# Nanobody design against Alicyclobacillus thioredoxin 1

Target, thioredoxin 1 from Alicyclobacillus: MTELQCITSENVSVLAVKHSHLFLLADADWCEASQLFRKVVDEVRKECPDQFFWACIQADKEEDFCNRYGVQAVPSLLIFLQGSLFRRMVGYKSKEDLISQLADVWIQ

Starting nanobody, numbered sequentially along the chain: DVQLVESGGGLVQPGGSLRLSCAASGRTLSGRAVGWFRQAPGKAREFVVAIRGGVAFEDAVSLEGRFTISRDNAKNTVYLQINSLRPEDTAVYYCASTAEGTTGPLNDELVYKYWGQGTLVTVSS

Predicted structure:
Amino acid sequence: MTELQCITSENVSVLAVKHSHLFLLADADWCEASQLFRKVVDEVRKECPDQFFWACIQADKEEDFCNRYGVQAVPSLLIFLQGSLFRRMVGYKSKEDLISQLADVWIQ
Amino acid sequence: DVQLVESGGGLVQPGGSLRLSCAASGRTLSGRAVGWFRQAPGKAREFVVAIRGGVAFEDAVSLEGRFTISRDNAKNTVYLQINSLRPEDTAVYYCASTAEGTTGPLNDELVYKYWGQGTLVTVSS
Repeated sequence: MTELQCITSENVSVLAVKHSHLFLLADADWCEASQLFRKVVDEVRKECPDQFFWACIQADKEEDFCNRYGVQAVPSLLIFLQGSLFRRMVGYKSKEDLISQLADVWIQ
Repeated sequence: DVQLVESGGGLVQPGGSLRLSCAASGRTLSGRAVGWFRQAPGKAREFVVAIRGGVAFEDAVSLEGRFTISRDNAKNTVYLQINSLRPEDTAVYYCASTAEGTTGPLNDELVYKYWGQGTLVTVSS
């Protein structure tokens, strides 16, 4: 399993269109809540189909992205389907909670 | 170049709530990050939460949902709502602001240039 690729505001639209499923973790490396949730995300993505694209973006460095997609807190997980923002999940979630909230995304 | 004054502290019972205010003068807080720190008696000052732009940055303590930061740019004021207060929350609470354009981790006290004098929150045991 490769490490989460960190991207910038400029890359988001291109990647969202390029991939049918983009899971984008908006976090901050120094923030403890983000560090904890990144571990959960790493566990969950190992159980997901390989064609799902996962990335991270540093919210404290990418203000344009946060404004554009309505990110108001970290950590947040943004789910893009077919190039469009489908869901924004705010805050830390356990592995079980995250899996349950992704159930409807997995069938698309 | 910015002066910060905290207010809203006081004596509360466990389970209660307080809203702390950090009013700024001299310069606008727009374009700056604002953080809240607290110092319990005999302990080091610790990070609670910060806001930059419209984004809140919380540590693990804030994951319990008890600490909420907000910003009112029209009043040049930042707020900290503290709910479900516990005796362990007893501390002097400080607000702090970065200089405009400052980068760096917002949980690091050295990132903040301007500090208020603090407001005391006491939670009875």

All structures here are computer models, and the binding outcomes drawn from them are predictions, not measurements.

## The CDR2 backbone and its side chains

What does A56P, in the binder's CDR2, do to the starting design?

Prediction: The change is computed to be strongly unfavorable. A56 makes backbone-to-backbone hydrogen bonds with target Q72 and V74, whereas the proline candidate cannot be placed reliably on the target. Proline has no amide hydrogen and restricts the backbone, which probably disrupts this pairing. The starting design remains the template, the best design so far and the basis for each new candidate.

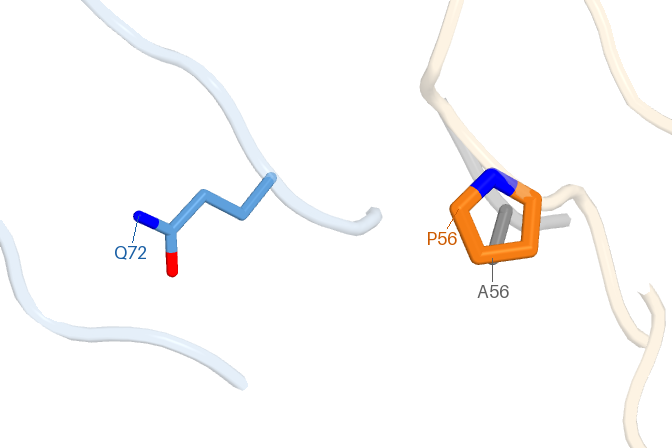
A56P beside target Q72, with the old side chain in gray, the new one in orange and the target in blue. Throughout, dashed lines are the polar contacts of just the one model drawn; the description keeps to bonds found in a majority of the models.

How does A56S fare at the same position?

Prediction: It performs about as well as the template in silico and is not kept. Serine preserves the pairing with target Q72 and V74 and adds a hydrogen bond to the Q72 backbone. A small side chain seems to fit, though the extra bond brings no evident gain.

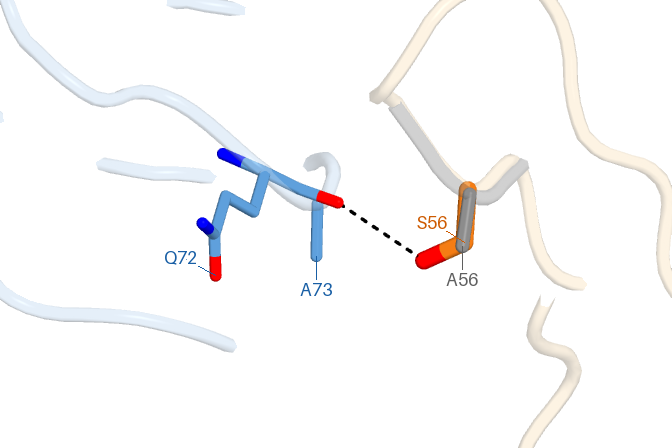
A56S with target Q72 and A73.

What happens when CDR2 takes R52K and F57V together?

Prediction: This candidate is expected to be a much weaker binder. In the template, R52 only grazes target D60, while F57 lies against target A28, W30, A59, D60 and V74. With both changed, no dependable complex emerges. Loss of the broad aromatic ring is a plausible cause, but this candidate cannot separate the two changes.

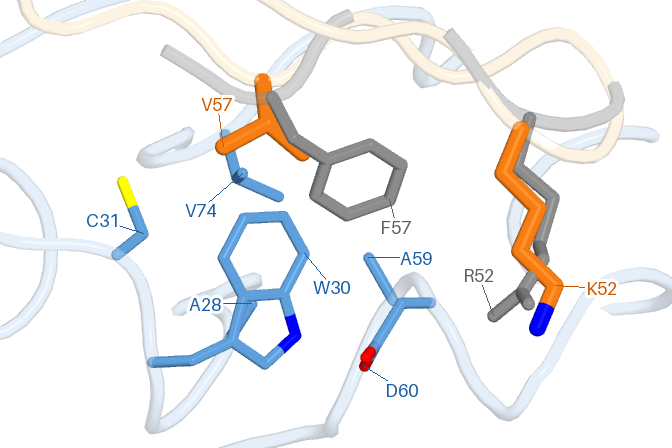
R52K and F57V with target A28, W30, C31, A59, D60 and V74.

Does removing a CDR2 charge with E58Q matter?

Prediction: The change is computed to be neutral, and the template keeps E58. Glutamate and glutamine both sit at the fringe of target C31 and A33, so the charge appears to matter little.

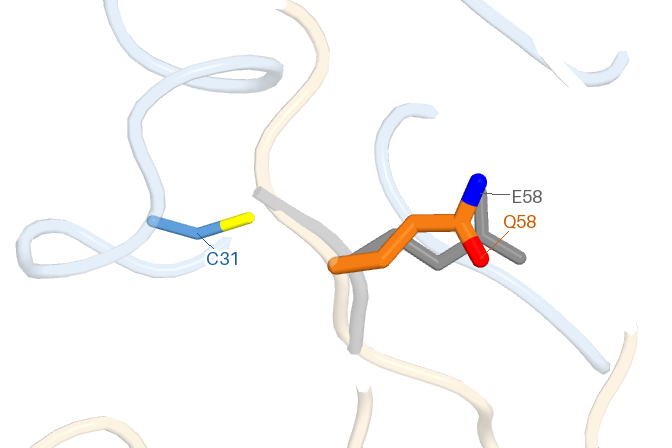
E58Q beside target C31.

What about an aromatic ring in CDR2, through A56F?

Prediction: A56F is predicted to impair binding. Phenylalanine rests against target A73 and keeps the backbone bond to Q72, but the bond to V74 is gone. The bulky ring may push the paired backbones out of alignment.

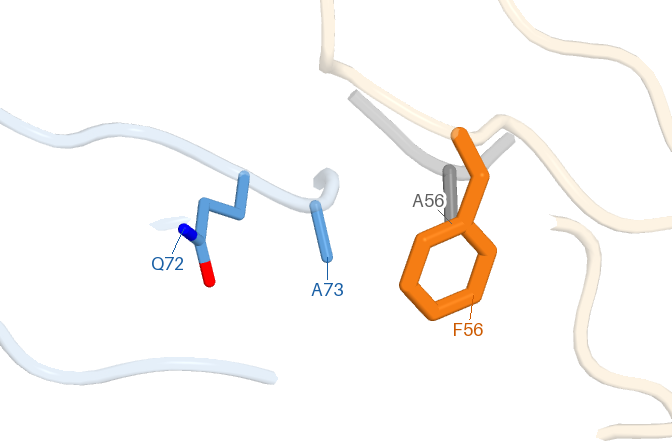
A56F with target Q72 and A73.

## CDR3 and the end of CDR2, facing target W30 to A33

How does CDR3 respond to N107Y?

Prediction: The candidate underperforms badly in silico. Binder N107 lies against target W30 and hydrogen-bonds to its backbone, but with tyrosine the model finds no convincing arrangement. The much larger ring probably cannot reproduce the short amide's bond in the space available.

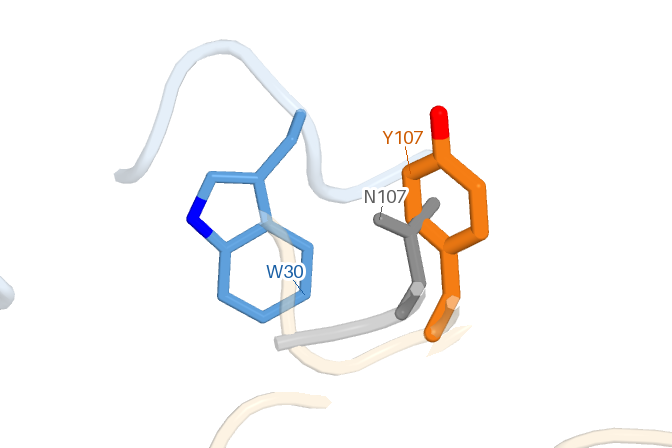
N107Y beside target W30.

What follows from D59S, at the end of CDR2?

Prediction: D59S is predicted to improve binding, and this candidate becomes the template. Both residues make only marginal contact with target A33. Nearby, binder E58 gains a backbone-to-backbone hydrogen bond with target V74, while binder V55 loses contact with target Q72. Removing a negative charge near target E32 may let this stretch settle more comfortably.

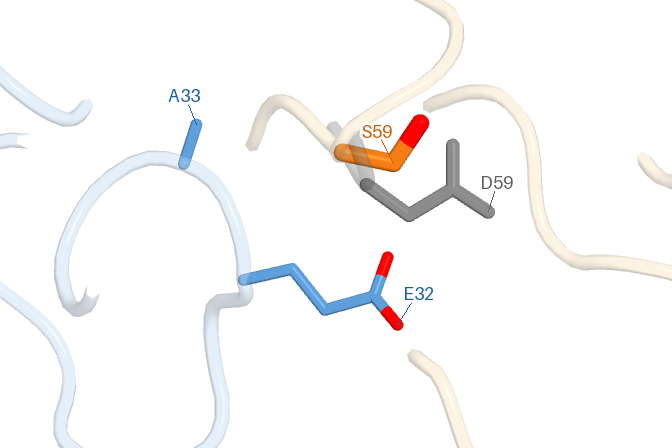
D59S with target E32 and A33.

What is the effect of P105V in CDR3?

Prediction: The result is expected to be a weaker binder than the new template. Proline and valine both press against target W30, so the contacts do not explain the difference. Proline's rigidity may help hold the loop in shape.

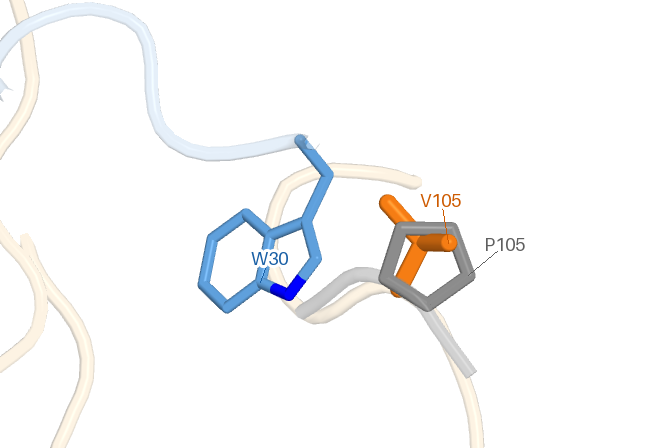
P105V beside target W30.

What if S59G removes the side chain at the end of CDR2?

Prediction: This change is computed to be unfavorable, so S59 stays. Serine skims target A33, and glycine skims both E32 and A33. Binder E58 even gains a backbone bond to target A33, and framework residue L63 gains contact with target A33 and L36. These additions do not account for the result, though glycine's flexibility could carry a cost that outweighs them.

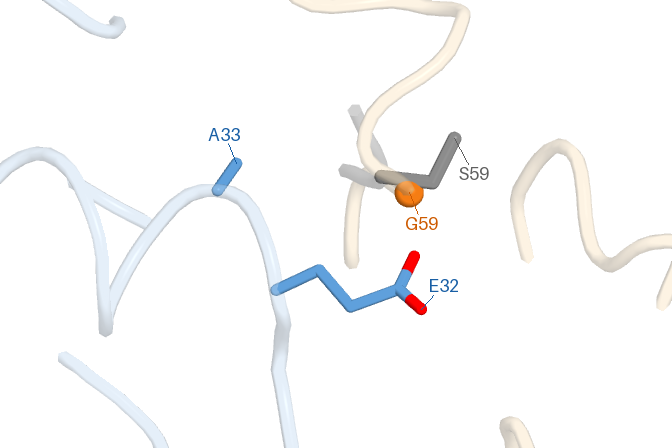
S59G with target E32 and A33.

## CDR2 between target W30 and the helix around E63

How does F57Y, which adds a hydroxyl to the CDR2 ring, compare?

Prediction: It outperforms the template in silico and is carried forward. Tyrosine meets the same target residues as phenylalanine: A28, W30, D60 and V74. No new contact explains the gain, but a ring with a polar tip may suit a hydrophobic patch with an acidic edge.

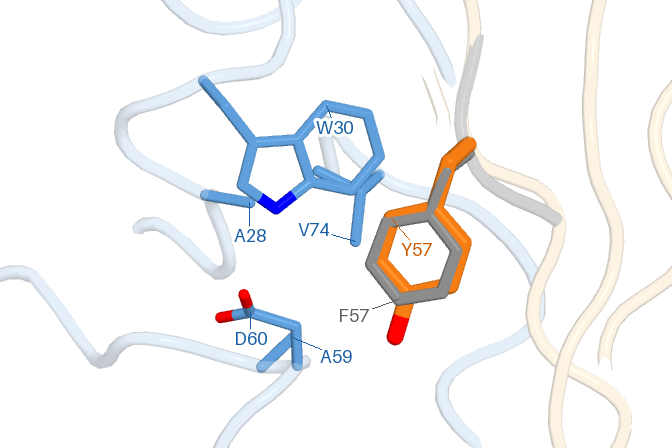
F57Y with target A28, W30, A59, D60 and V74.

And Y57M, at the same position?

Prediction: Methionine is predicted to impair binding severely. Tyrosine covers target A28, W30, D60 and V74, while the methionine candidate has no trustworthy placement. Hydrophobicity alone seems insufficient here, and the flat, rigid shape of a ring probably matters.

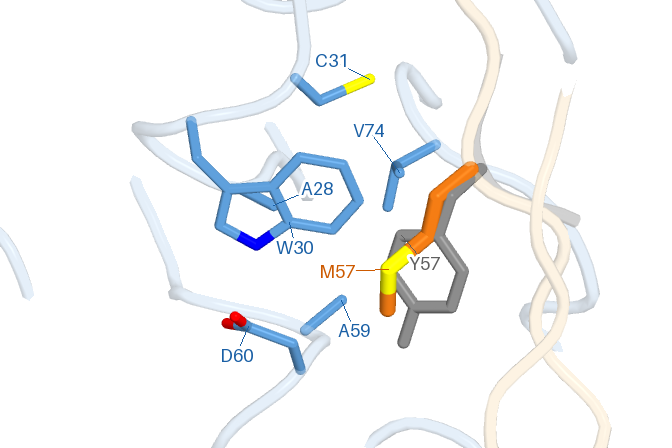
Y57M with target A28, W30, C31, A59, D60 and V74.

What does E58Y do one residue along in CDR2?

Prediction: Binding is predicted to stay about the same, and the change is not adopted. Tyrosine retains the backbone bond to target V74, adds another to A33 and leans on A73. In the binder's framework, the A60 backbone gains a hydrogen bond to target E32, and L63 meets target A33. Extra contacts do not necessarily make a better design.

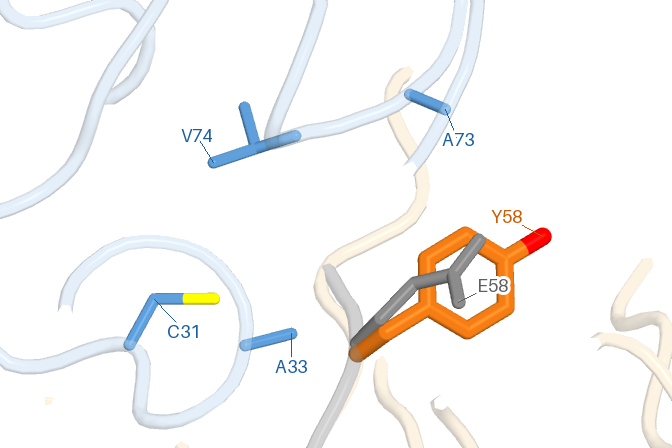
E58Y with target C31, A33, A73 and V74.

What comes of combining G53S and V55I in CDR2?

Prediction: The pair is computed to be favorable, and both changes enter the template. Binder G53 hardly reaches target E63 and N67, whereas serine sits against E63, hydrogen-bonds to it and bonds to N67 through its own backbone. Binder I55 keeps valine's contacts with target C66 and A73 and extends to E63.

Binder R52 also engages, lying against target E63 in a salt bridge and hydrogen-bonding to the backbone of target D60. A closer fit to this helix likely explains the gain, though neither change can be credited alone.

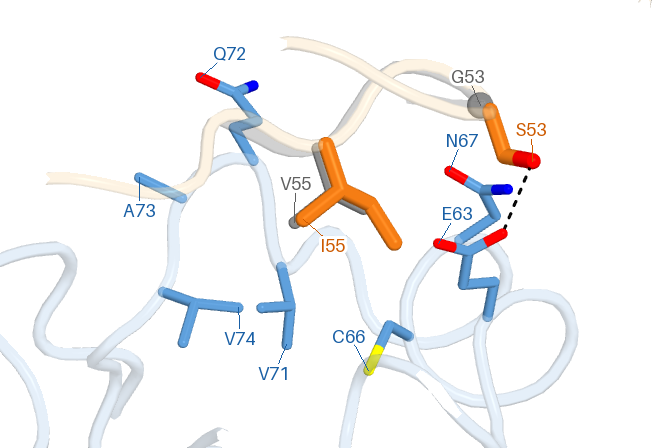
G53S and V55I with target E63, C66, N67, V71, Q72, A73 and V74.

How does R52K fare on its own in this CDR2?

Prediction: The candidate is expected to bind about as well as the template, which keeps R52. Lysine preserves the salt bridge to target E63 but gives up arginine's packing there and its bond to the target D60 backbone. A hydrogen bond that the template now has between binder Y57 and target E63 also disappears. The positive charge may be what counts most at position 52.

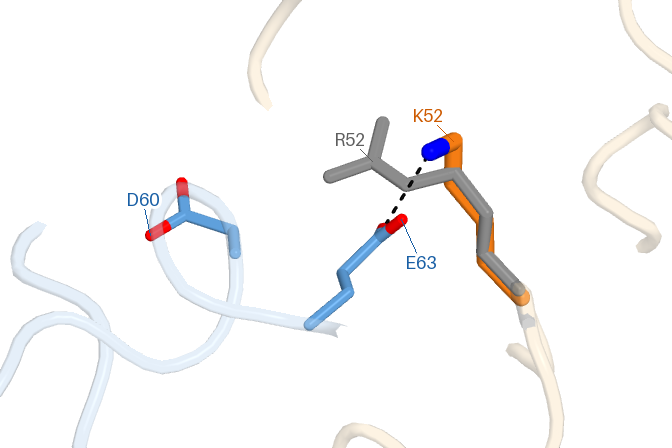
R52K with target D60 and E63.

What if Y57F restores the original CDR2 ring?

Prediction: The reversal underperforms in silico. Phenylalanine still contacts target A28, W30, D60 and V74, but it cannot make tyrosine's hydrogen bond to target E63. The hydroxyl is thus favored in both backgrounds, and here that bond offers a likely reason.

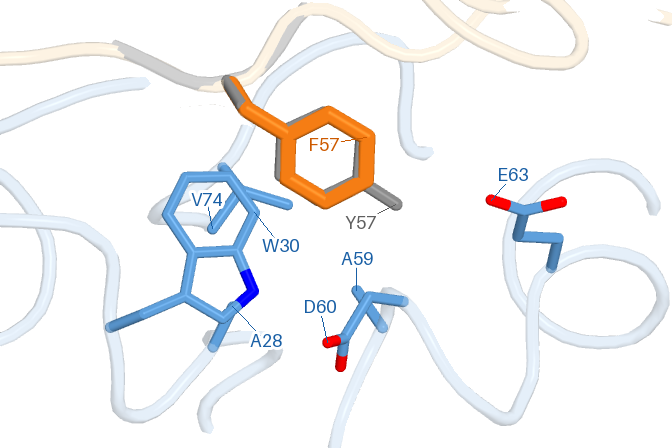
Y57F with target A28, W30, A59, D60, E63 and V74.

## CDR2 beside target E32 and the Q72 to V74 loop

What happens when S59D returns aspartate to the end of CDR2?

Prediction: S59D is computed to be highly unfavorable. Serine only brushes target E32 and A33, while aspartate puts a negative charge close to that of E32. The backbone bonds from binder E58 to target V74 and from binder A60 to target E32 are both lost. Repulsion probably displaces the segment.

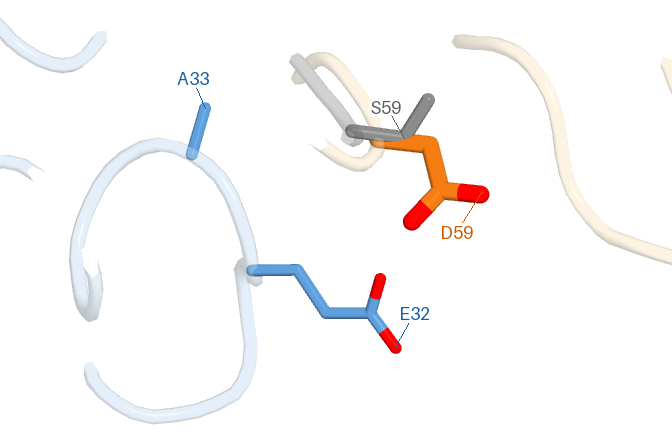
S59D with target E32 and A33.

How does the uncharged alternative S59A compare?

Prediction: It is expected to be a far weaker binder than the template. Alanine makes the same glancing contacts with target E32 and A33, but the backbone bond of binder E58 shifts from target V74 to A33. Avoiding a negative charge is evidently not enough. Serine's hydroxyl may support the local backbone shape, although no direct bond to the target shows this.

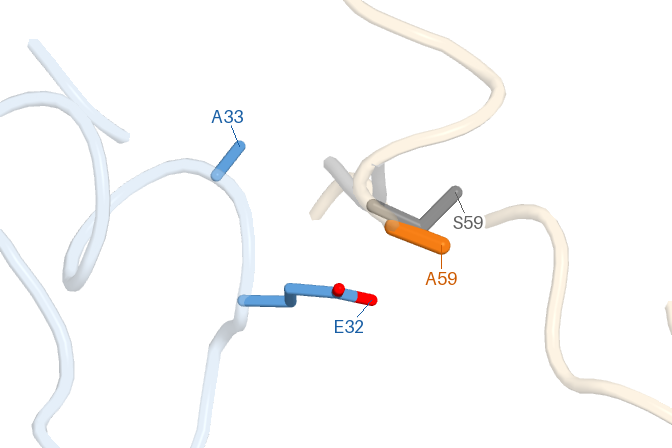
S59A with target E32 and A33.

What does a branched side chain, A56I, do in CDR2?

Prediction: The change is predicted to impair binding. Like alanine, isoleucine pairs with the backbone of target Q72 and V74 and touches A73, so the contacts leave the loss unexplained. Crowding or strain would fit the pattern here, where serine is tolerated and phenylalanine is disfavored.

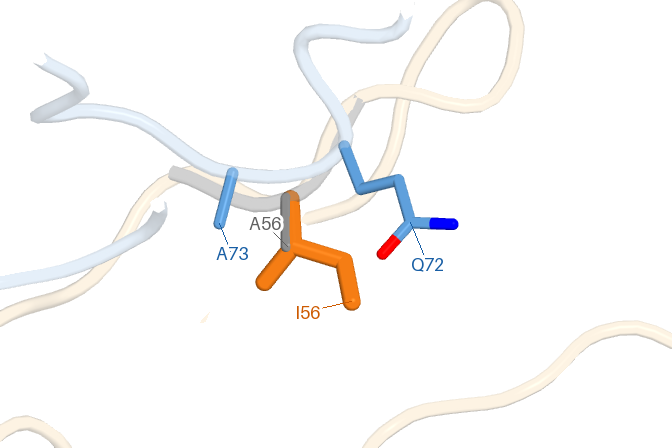
A56I with target Q72 and A73.

What is the joint effect of I55N and Y57M in CDR2?

Prediction: The candidate underperforms by a wide margin in silico and yields no reliable complex. In the template, I55 lies against target E63, C66 and A73, while Y57 covers target A28, W30, D60 and V74 and bonds to E63. Y57M was strongly unfavorable alone in an earlier template and may be enough to explain this, so the effect of a polar residue at 55 remains unknown.

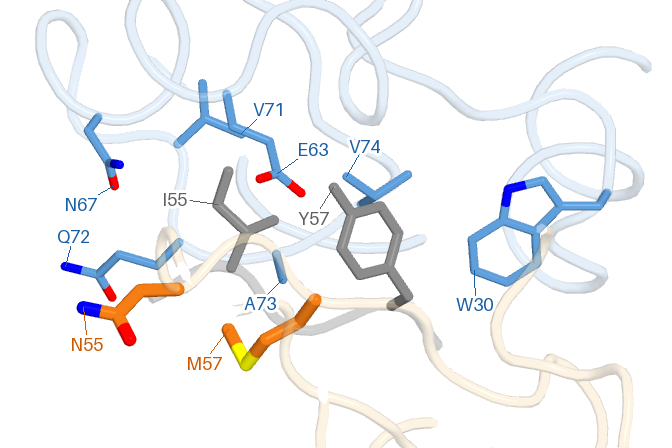
I55N and Y57M, laid onto the template's pose, with target W30, E63, N67, V71, Q72, A73 and V74.

## The whole interface

The best design carries G53S, V55I, F57Y and D59S, all in CDR2. Its interface is modeled with confidence, and it is expected to be a much stronger binder than the starting nanobody.

Final sequence: DVQLVESGGGLVQPGGSLRLSCAASGRTLSGRAVGWFRQAPGKAREFVVAIRSGIAYESAVSLEGRFTISRDNAKNTVYLQINSLRPEDTAVYYCASTAEGTTGPLNDELVYKYWGQGTLVTVSS

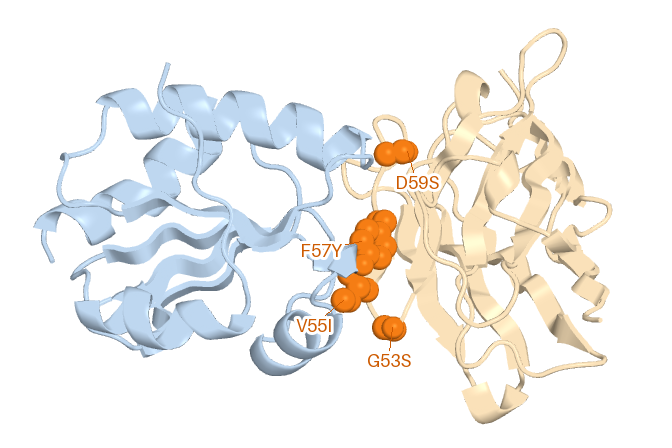
The final complex, with the target in pale blue, the binder in pale orange and the side chains that differ from the start as orange spheres.

The predictions favor a binder whose CDR2 backbone, at positions 56 and 58, pairs with target Q72 and V74. Position 56 does best with a small residue, alanine or serine, while 58 accepts glutamate, glutamine or tyrosine. Between them, position 57 calls for an aromatic ring against target A28, W30, D60 and V74, preferably tyrosine, which can also bond to target E63.

Along the target helix bearing E63, C66 and N67, the models favor serine at binder position 53 together with isoleucine at 55, and either arginine or lysine at 52 supplies a salt bridge. Near target E32, serine is the best residue tried at binder position 59. In CDR3, P105, L106 and N107 gather around target W30, while framework residues A60 and L63 reach target E32, A33 and Y92.

The predictions argue against proline or bulky residues at binder position 56, loss of the ring at 57, and aspartate, alanine or glycine at 59. In CDR3, they favor keeping proline over valine at 105 and asparagine over tyrosine at 107.